The target is the PTS system lactose/cellobiose-family transporter subunit IIB.

Target sequence: MNILLVCANGASTGVLVEKMKNFCSEHEKLKTKTINIEATSFENLKSYIQANDTDVVLVAPQIRFKEDDVVEACKNYKIAVGLIDTKHYGRMDAPSVMKSAIELYKNR

Starting antibody Fv, numbered sequentially along each chain: VH: QVQLVQSGAEVKKPGASVKVSCKASGYTFTDYEINWVRQATGQGLEWMGWIDPDNGNTGYAQKFQGRVTMTRNTSISTAYMELSSLRSEDTAVYYCARLYFTKYGTIFDYWGQGTTVTVSS VL: QSVLTQPPSVSAAPGQKVTISCSGSSSLYGINVVSWYQQLPGTAPKLLIYDNNKRPSGIPDRFSGSKSGTSATLGITGLQTGDEADYYCGTFDFGEGIGFVFGGGTKLTVL

Co-folded model of the target and the binder:
Amino acid sequence: MNILLVCANGASTGVLVEKMKNFCSEHEKLKTKTINIEATSFENLKSYIQANDTDVVLVAPQIRFKEDDVVEACKNYKIAVGLIDTKHYGRMDAPSVMKSAIELYKNR
Amino acid sequence: QVQLVQSGAEVKKPGASVKVSCKASGYTFTDYEINWVRQATGQGLEWMGWIDPDNGNTGYAQKFQGRVTMTRNTSISTAYMELSSLRSEDTAVYYCARLYFTKYGTIFDYWGQGTTVTVSS
Amino acid sequence: QSVLTQPPSVSAAPGQKVTISCSGSSSLYGINVVSWYQQLPGTAPKLLIYDNNKRPSGIPDRFSGSKSGTSATLGITGLQTGDEADYYCGTFDFGEGIGFVFGGGTKLTVL
């Protein structure tokens, strides 16, 4: 499962990505699965998904005004798109963000 | 009606500690963070930190790390902020505020009345 | 510590319009939504605007907010003497040491 987090500049999202990777490495069911988690800026989204297999795109809440543009950029791919909950993002709640990504993946 | 009612004014000497209380009513106390904000006379608002009353988790502004402790008692819907090693520069009005996570951001939608803490020799 | 920059003071006559700016860095402000708070003399702050441009119930529509790039603006039309207050912008900082950031505040004088 390939998860991509999208934000304006990628810097603040990088902390959340590392916490998600750590959560997956410690979780009994997830540590045995191939899960890739990366972050990119909105400006690099199109080039990233053209070059890399991507299953789920998670949009940072502070770029909510770009959510429709993200959906449009992903429309010709089998990619599920969702907005990260503001509390989960703001408090770096990696377990809850991973749960949302898994739910998006299952329903694509 | 959401209310946050704070404890009364405090006068302290340098080196002492102060503990301010914030009693919540009109909502489920454990559903929202309480944040603490202070304001010195004639100055702006300064964010101090947060507590999640559901689990007791906290985060503090770096300026206050090591001097501030935020706690709660869920059975009486009350949050506390304790500031130690007080200095004259800590003279301020201390507010508690309820933090609400909107879809895209955060706000302080309800504020306590403020607690004046005076630190003088 | 991140800085949100506001003018220290603004003034206008009753019935006029005023705007108050709030500027941050592109990493902080270009990606975050802004809230605004009114502090009347001797009182606690009160939420005025949230999510850049939305008013909570009870806030009259002569108060408005907008955001463009790294700059947010509070607009007040039909100024009243009761609008004389300090005004603060605020946003959530998603960087290291995640927390809230207030602007320095703007004193509005109604002359």
């Amino acid at each position: 499962m390939n998860i991509l987090l999208v934000c304006a500049n990628g810097a603040s999202t990088g902390v959340l990505v590392e916490k998600m990777k750590n959560f997956c490495s410690e979780h009994e069911k997830l540590k045995t699965k191939t899960i890739n988690i990366e972050a990119t800026s909105f400006e690099n989204l199109k080039s990233y998904i053209q070059a890399n297999d991507t299953d789920v795109v998670l949009v940072a809440p502070q770029i909510r005004f770009k959510e429709d543009d993200v959906v449009e950029a992903c429309k010709n791919y089998k990619i599920a798109v969702g907005l990260i909950d503001t509390k989960h993002y703001g408090r770096m709640d990696a377990p809850s963000v991973m749960k949302s990504a898994i739910e998006l993946y299952k329903n694509r | 009606q959401v209310q946050l009612v704070q404890s009364g004014a405090e006068v302290k000497k340098p080196g002492a500690s102060v503990k301010v209380s914030c009693k919540a009513s009109g909502y489920t106390f454990t559903d929202y963070e309480i944040n603490w904000v202070r304001q010195a006379t004639g100055q702006g608002l300064e964010w101090m930190g947060w507590i999640d009353p559901d689990n007791g988790n906290t985060g503090y502004a770096q300026k206050f790390q090591g001097r501030v402790t935020m706690t709660r008692n869920t059975s009486i819907s009350t949050a506390y902020m304790e500031l130690s090693s007080l200095r004259s520069e800590d003279t301020a009005v201390y507010y508690c505020a309820r933090l609400y996570f909107t879809k895209y951001g955060t706000i302080f939608d309800y504020w306590g009345q403020g607690t004046t803490v005076t630190v003088s020799s | 510590q991140s800085v949100l920059t506001q003018p220290p003071s603004v003034s206008a006559a009753p019935g006029q319009k005023v705007t108050i700016s709030c500027s941050g860095s592109s990493s902080l402000y270009g990606i975050n939504v802004v809230s605004w708070y009114q502090q009347l003399p001797g009182t606690a702050p009160k939420l005025l605007i949230y999510d850049n441009n939305k008013r909570p119930s009870g806030i009259p529509d002569r108060f408005s907010g907008s955001k463009s790039g790294t700059s947010a603006t509070l607009g007040i039309t039909g100024l009243q003497t009761g609008d004389e207050a300090d005004y603060y912008c605020g946003t959530f900082d998603f960087g290291e040491g995640i927390g809230f950031v207030f602007g320095g505040g703007t004193k509005l004088t109604v002359l």

Every structure and every rise or fall in binding described here comes from computation, and none has been checked by experiment.

## Variant 1: heavy-chain p.Phe101Thr

Heavy-chain Phe101, in CDR-H3, rests against the target's Thr86, Lys87 and Arg91. With threonine in its place, predicted affinity falls. The variant has no reliable modelled pose, so its contacts are unknown, but a small polar side chain probably cannot cover this helical patch as the ring does.

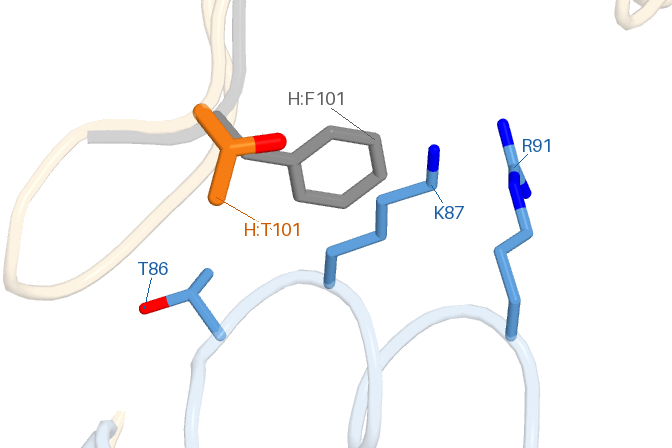
Heavy-chain p.Phe101Thr laid onto the earlier pose, with the old side chain gray, the new one orange, and target Thr86, Lys87 and Arg91 blue. In every panel, a dashed line is a polar contact in that particular model; the text goes by what most predictions agree on, which may be fewer bonds.

## Variant 2: heavy-chain p.Phe101Tyr, light-chain p.Ile98Phe

One edit adds a hydroxyl to the heavy-chain ring lying on target Thr86, Lys87 and Arg91. The other enlarges light-chain Ile98, a CDR-L3 residue with no consistent target contact. Together they lower predicted affinity. The binding geometry is uncertain, and this pair alone cannot show which edit is responsible.

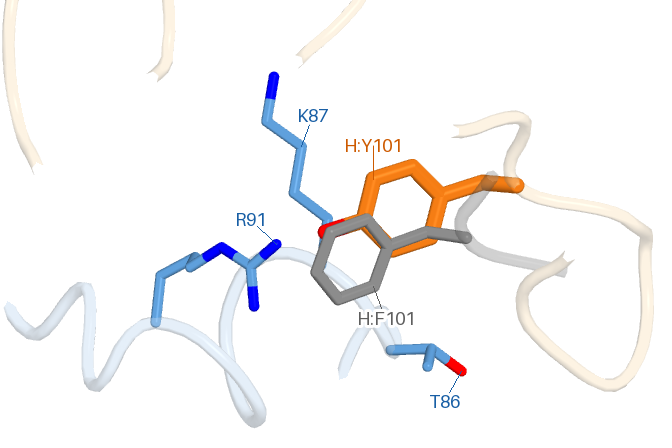
Heavy-chain p.Phe101Tyr beside target Thr86, Lys87 and Arg91.

## Variant 3: heavy-chain p.Glu33Thr

Threonine replaces heavy-chain Glu33 in CDR-H1, which forms a salt bridge with target Arg91. Predicted affinity falls. No dependable structure emerges, though the likely cost is the charge pair, which a short, neutral side chain cannot maintain.

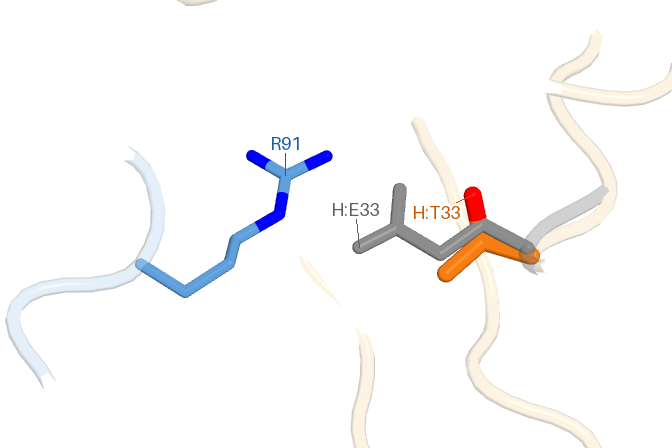
Heavy-chain p.Glu33Thr superimposed on the earlier pose, with target Arg91.

## Variant 4: light-chain p.Phe92Tyr

Light-chain Phe92, in CDR-L3, lies against target Gly90 and Arg91. Changing it to tyrosine brings a fall in predicted affinity. The new contacts are unresolved, but a hydroxyl is costly to bury without a hydrogen-bond partner, and that may be the trouble here.

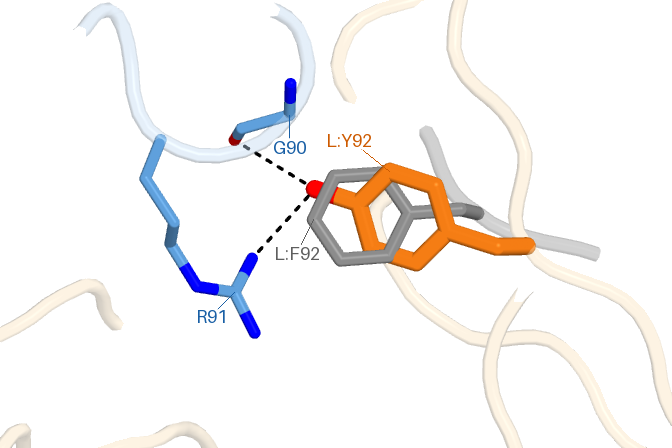
Light-chain p.Phe92Tyr next to target Gly90 and Arg91.

## Variant 5: heavy-chain p.Phe101Tyr

The tyrosine edit now appears alone, at the ring touching target Thr86, Lys87 and Arg91. Again predicted affinity falls, so this edit is unfavorable even without its light-chain companion. With no trustworthy pose, one can only infer that a polar tip on this ring suits the site poorly.

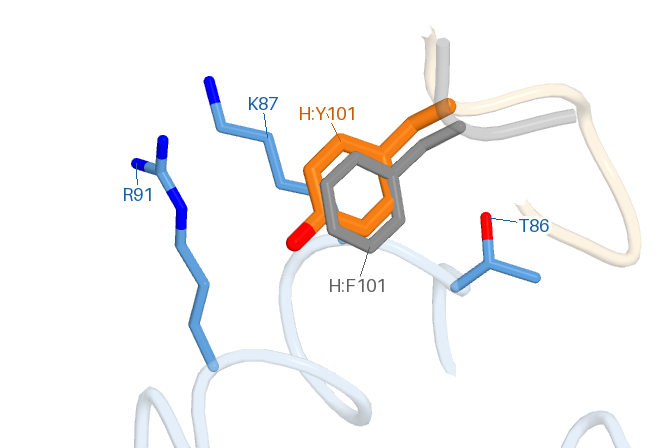
Target Thr86, Lys87 and Arg91 around heavy-chain p.Phe101Tyr.

## Variant 6: light-chain p.Asn32Tyr

In CDR-L1, light-chain Asn32 touches target Gln62, and this edit swaps its small amide for an aromatic ring. The result is lower predicted affinity. The ring may be too bulky beside Gln62, although the complex is too uncertain to show a clash.

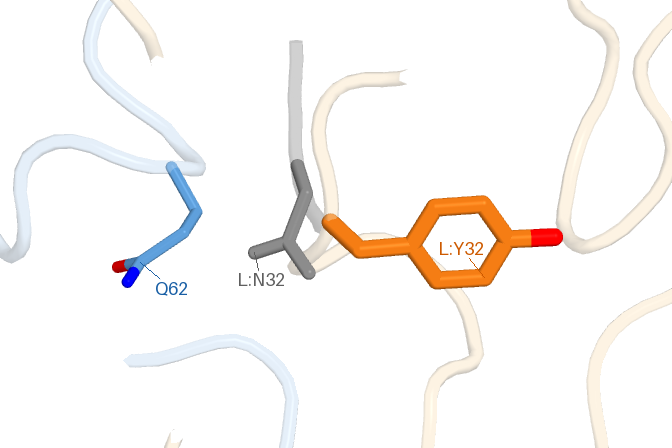
Light-chain p.Asn32Tyr with target Gln62.

## Variant 7: heavy-chain p.Lys103Tyr

Heavy-chain Lys103, in CDR-H3, only grazes target Leu83 and Thr86. When it becomes tyrosine, predicted affinity falls. No clear pose results, and the lysine's faint contacts do not explain the loss.

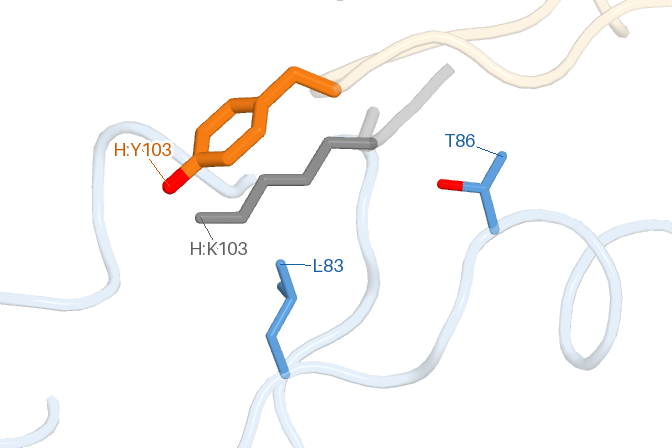
Heavy-chain p.Lys103Tyr overlaid on the earlier pose, near target Leu83 and Thr86.

## Variant 8: heavy-chain p.Phe101Leu

Leucine keeps heavy-chain position 101 hydrophobic but removes the ring that meets target Thr86, Lys87 and Arg91. Predicted affinity drops. The leucine cannot be placed with confidence, but hydrophobicity alone seems insufficient, and the patch may need a broad, flat face.

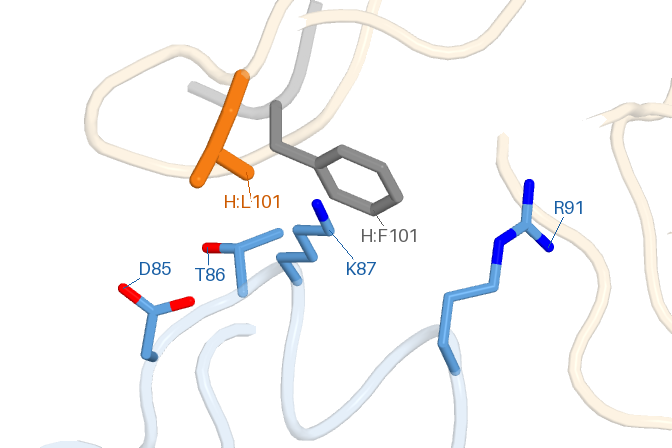
Heavy-chain p.Phe101Leu laid onto the earlier pose, with target Asp85, Thr86, Lys87 and Arg91.

## Variant 9: heavy-chain p.Glu33Trp, light-chain p.Phe94Gln

Tryptophan replaces the heavy-chain glutamate paired with target Arg91. Glutamine replaces light-chain Phe94, the CDR-L3 ring against target Gln62, Tyr89 and Gly90. Predicted affinity falls for the pair, and the pose is unsettled. Losing the salt bridge, the aromatic packing or both could account for this.

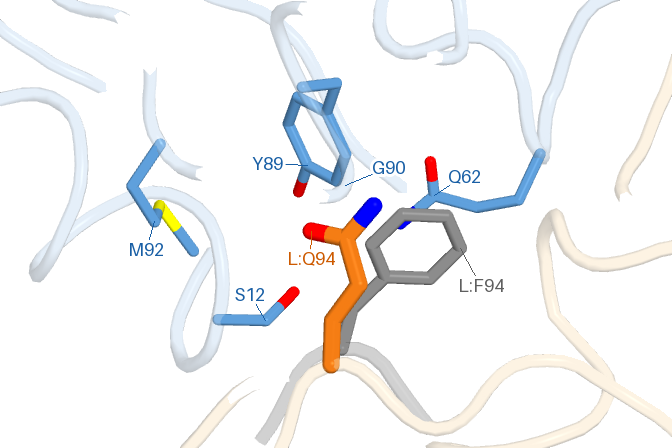
Light-chain p.Phe94Gln on the earlier pose, among target Ser12, Gln62, Tyr89, Gly90 and Met92.

## Variant 10: light-chain p.Phe92Trp

This edit enlarges the light-chain ring that sits on target Gly90 and Arg91. It lowers predicted affinity and leaves the contacts in doubt. Since tyrosine also loses here, the space may fit phenylalanine with little tolerance for extra bulk or polarity.

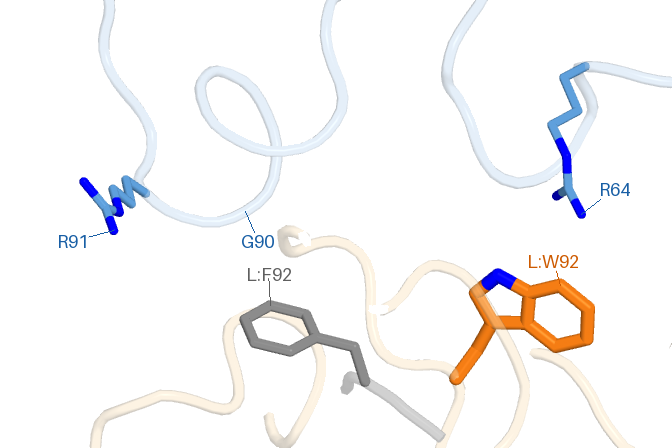
Light-chain p.Phe92Trp with target Arg64, Gly90 and Arg91.

## Variant 11: light-chain p.Ile98Val

Valine trims one carbon from light-chain Ile98, which has no stable contact with the target. Predicted affinity falls, with no reliable pose and no contact to explain why. The starting sequence remains the best design so far.

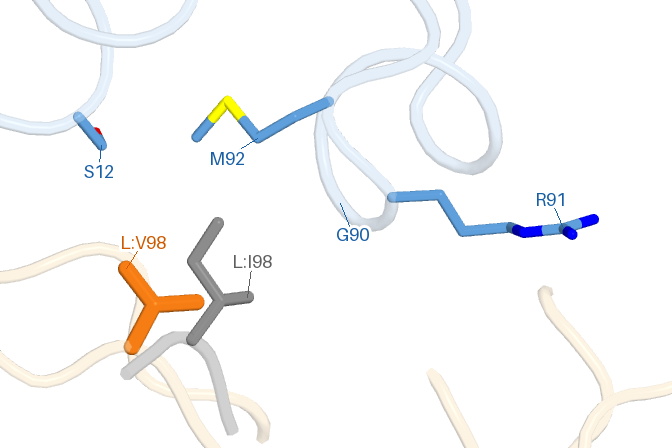
Light-chain p.Ile98Val near target Ser12, Gly90, Arg91 and Met92.

## Variant 12: heavy-chain p.Phe101Trp

Tryptophan puts a double ring where heavy-chain Phe101 meets target Thr86, Lys87 and Arg91. Predicted affinity rises sharply, and the edit is carried forward.

Trp101 keeps those partners and also reaches target Gly90. Elsewhere, light-chain Ile98 now touches target Ser12, while heavy-chain Tyr104 loses contact with target Leu83. Glycine leaves the target's backbone open to close packing, and the broad indole probably covers it along with the neighboring lysine and arginine stems. This reading fits the other edits here: threonine and leucine offer less surface, and tyrosine extends the ring only by a polar hydroxyl.

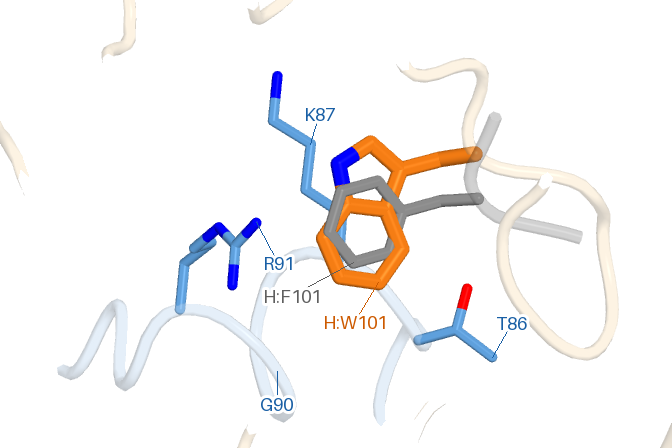
Heavy-chain p.Phe101Trp with target Thr86, Lys87, Gly90 and Arg91.

## Variant 13: light-chain p.Ile98Leu

In the best design so far, light-chain Ile98 lies against target Ser12 and Met92. Leucine has the same size but branches one carbon farther from the backbone. Predicted affinity rises, and this edit is kept too.

Leu98 touches the same residues, so the contacts alone do not explain the gain. Its shape may fit them more closely, whereas the shorter valine, tried before heavy-chain Trp101 was present, may have lacked reach.

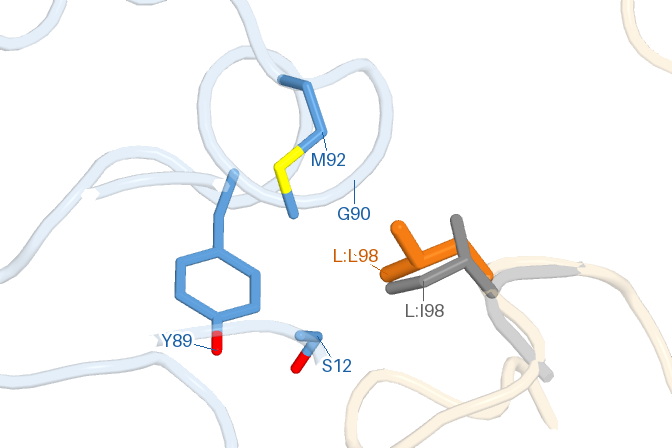
Light-chain p.Ile98Leu beside target Ser12, Tyr89, Gly90 and Met92.

## Variant 14: heavy-chain p.Thr106Ala, light-chain p.Ile31Ala

Alanine replaces both heavy-chain Thr106 in CDR-H3 and light-chain Ile31 in CDR-L1, neither of which touches the target consistently. The pair raises predicted affinity, and both edits join the best design so far.

Heavy-chain Ala106 still makes no lasting contact. Light-chain Ala31 nestles against target Gln62 and Phe65 and forms a backbone hydrogen bond with target Arg64. A smaller side chain plausibly lets CDR-L1 approach more closely, but neither edit is tested alone, so the credit cannot be assigned.

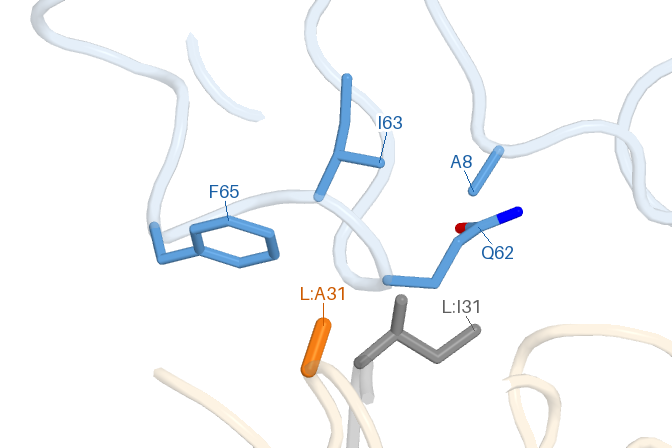
Light-chain p.Ile31Ala among target Ala8, Gln62, Ile63 and Phe65.

## Variant 15: heavy-chain p.Glu33Met and p.Tyr104Ala

Methionine replaces heavy-chain Glu33, which lies against target Arg91 and forms a salt bridge with it. Alanine replaces heavy-chain Tyr104, the CDR-H3 ring on target Arg64. Predicted affinity falls, and neither edit is kept.

Met33 merely brushes Arg91, while Ala104 still touches Arg64. Arg91 gains backbone hydrogen bonds with heavy-chain Thr30 and Asp31 and a salt bridge with heavy-chain Asp52. However, it loses heavy-chain Trp50 and light-chain Phe92, and the latter also leaves target Gly90. The new polar contacts apparently do not repay the lost interactions, although the two edits' effects cannot be separated.

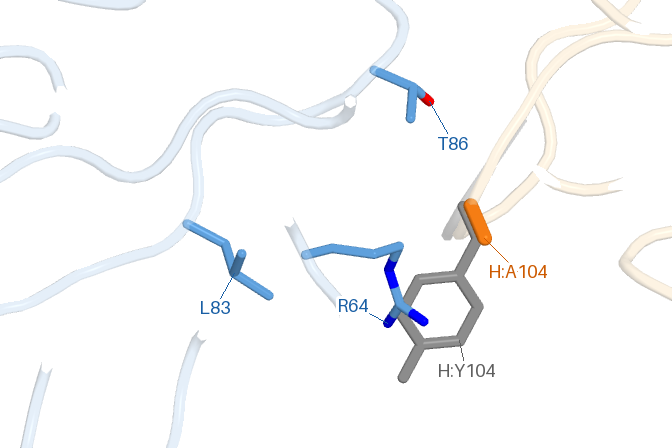
Heavy-chain p.Tyr104Ala with target Arg64, Leu83 and Thr86.

## The final design

Variant 14 is the best overall, with predicted affinity far above that of the start. It carries heavy-chain p.Phe101Trp and p.Thr106Ala, and light-chain p.Ile31Ala and p.Ile98Leu.

Final sequence: VH: QVQLVQSGAEVKKPGASVKVSCKASGYTFTDYEINWVRQATGQGLEWMGWIDPDNGNTGYAQKFQGRVTMTRNTSISTAYMELSSLRSEDTAVYYCARLYWTKYGAIFDYWGQGTTVTVSS VL: QSVLTQPPSVSAAPGQKVTISCSGSSSLYGANVVSWYQQLPGTAPKLLIYDNNKRPSGIPDRFSGSKSGTSATLGITGLQTGDEADYYCGTFDFGEGLGFVFGGGTKLTVL

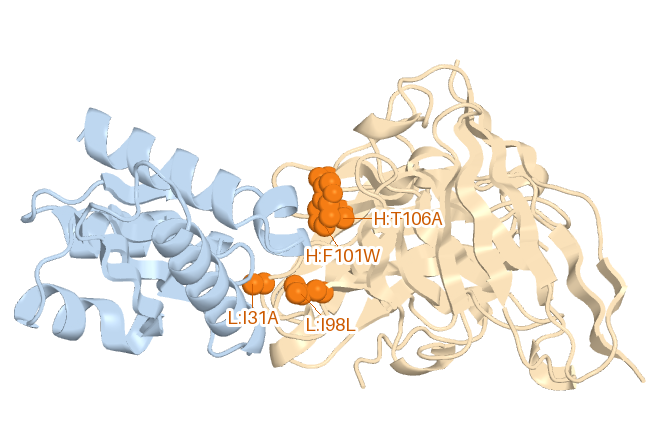
The whole final complex, with the target pale blue, the binder pale orange, and side chains that differ from the start as orange spheres.

## What the predictions favor

The final interface is modelled with confidence and centers on target Arg91 and the helical residues before it. The predictions favor tryptophan at heavy-chain 101 to cover this patch, glutamate at heavy-chain 33 to pair with the arginine, and the rings of heavy-chain Trp50 and light-chain Phe92 alongside. Heavy-chain Thr102 adds a backbone hydrogen bond with target Thr86.

In CDR-L3, leucine is preferred at light-chain 98, against target Ser12 and Met92. Light-chain Phe94 spreads over target Pro61, Thr86, Tyr89 and Gly90, while light-chain Gly95 hydrogen-bonds to the backbone of target Ala11 and Ser12. Near target Gln62, Arg64 and Phe65, the best design uses small residues at light-chain 31 and 32 and keeps heavy-chain Tyr104. The evidence for light-chain 31 and 94 and heavy-chain 104 and 106 comes only from paired edits.

On the heavy chain, the predictions argue against removing the charge at 33, placing a smaller or hydroxyl-bearing residue at 101, or putting tyrosine at 103. On the light chain, they disfavor tyrosine at 32, a larger aromatic side chain at 92, and shortening 98 to valine.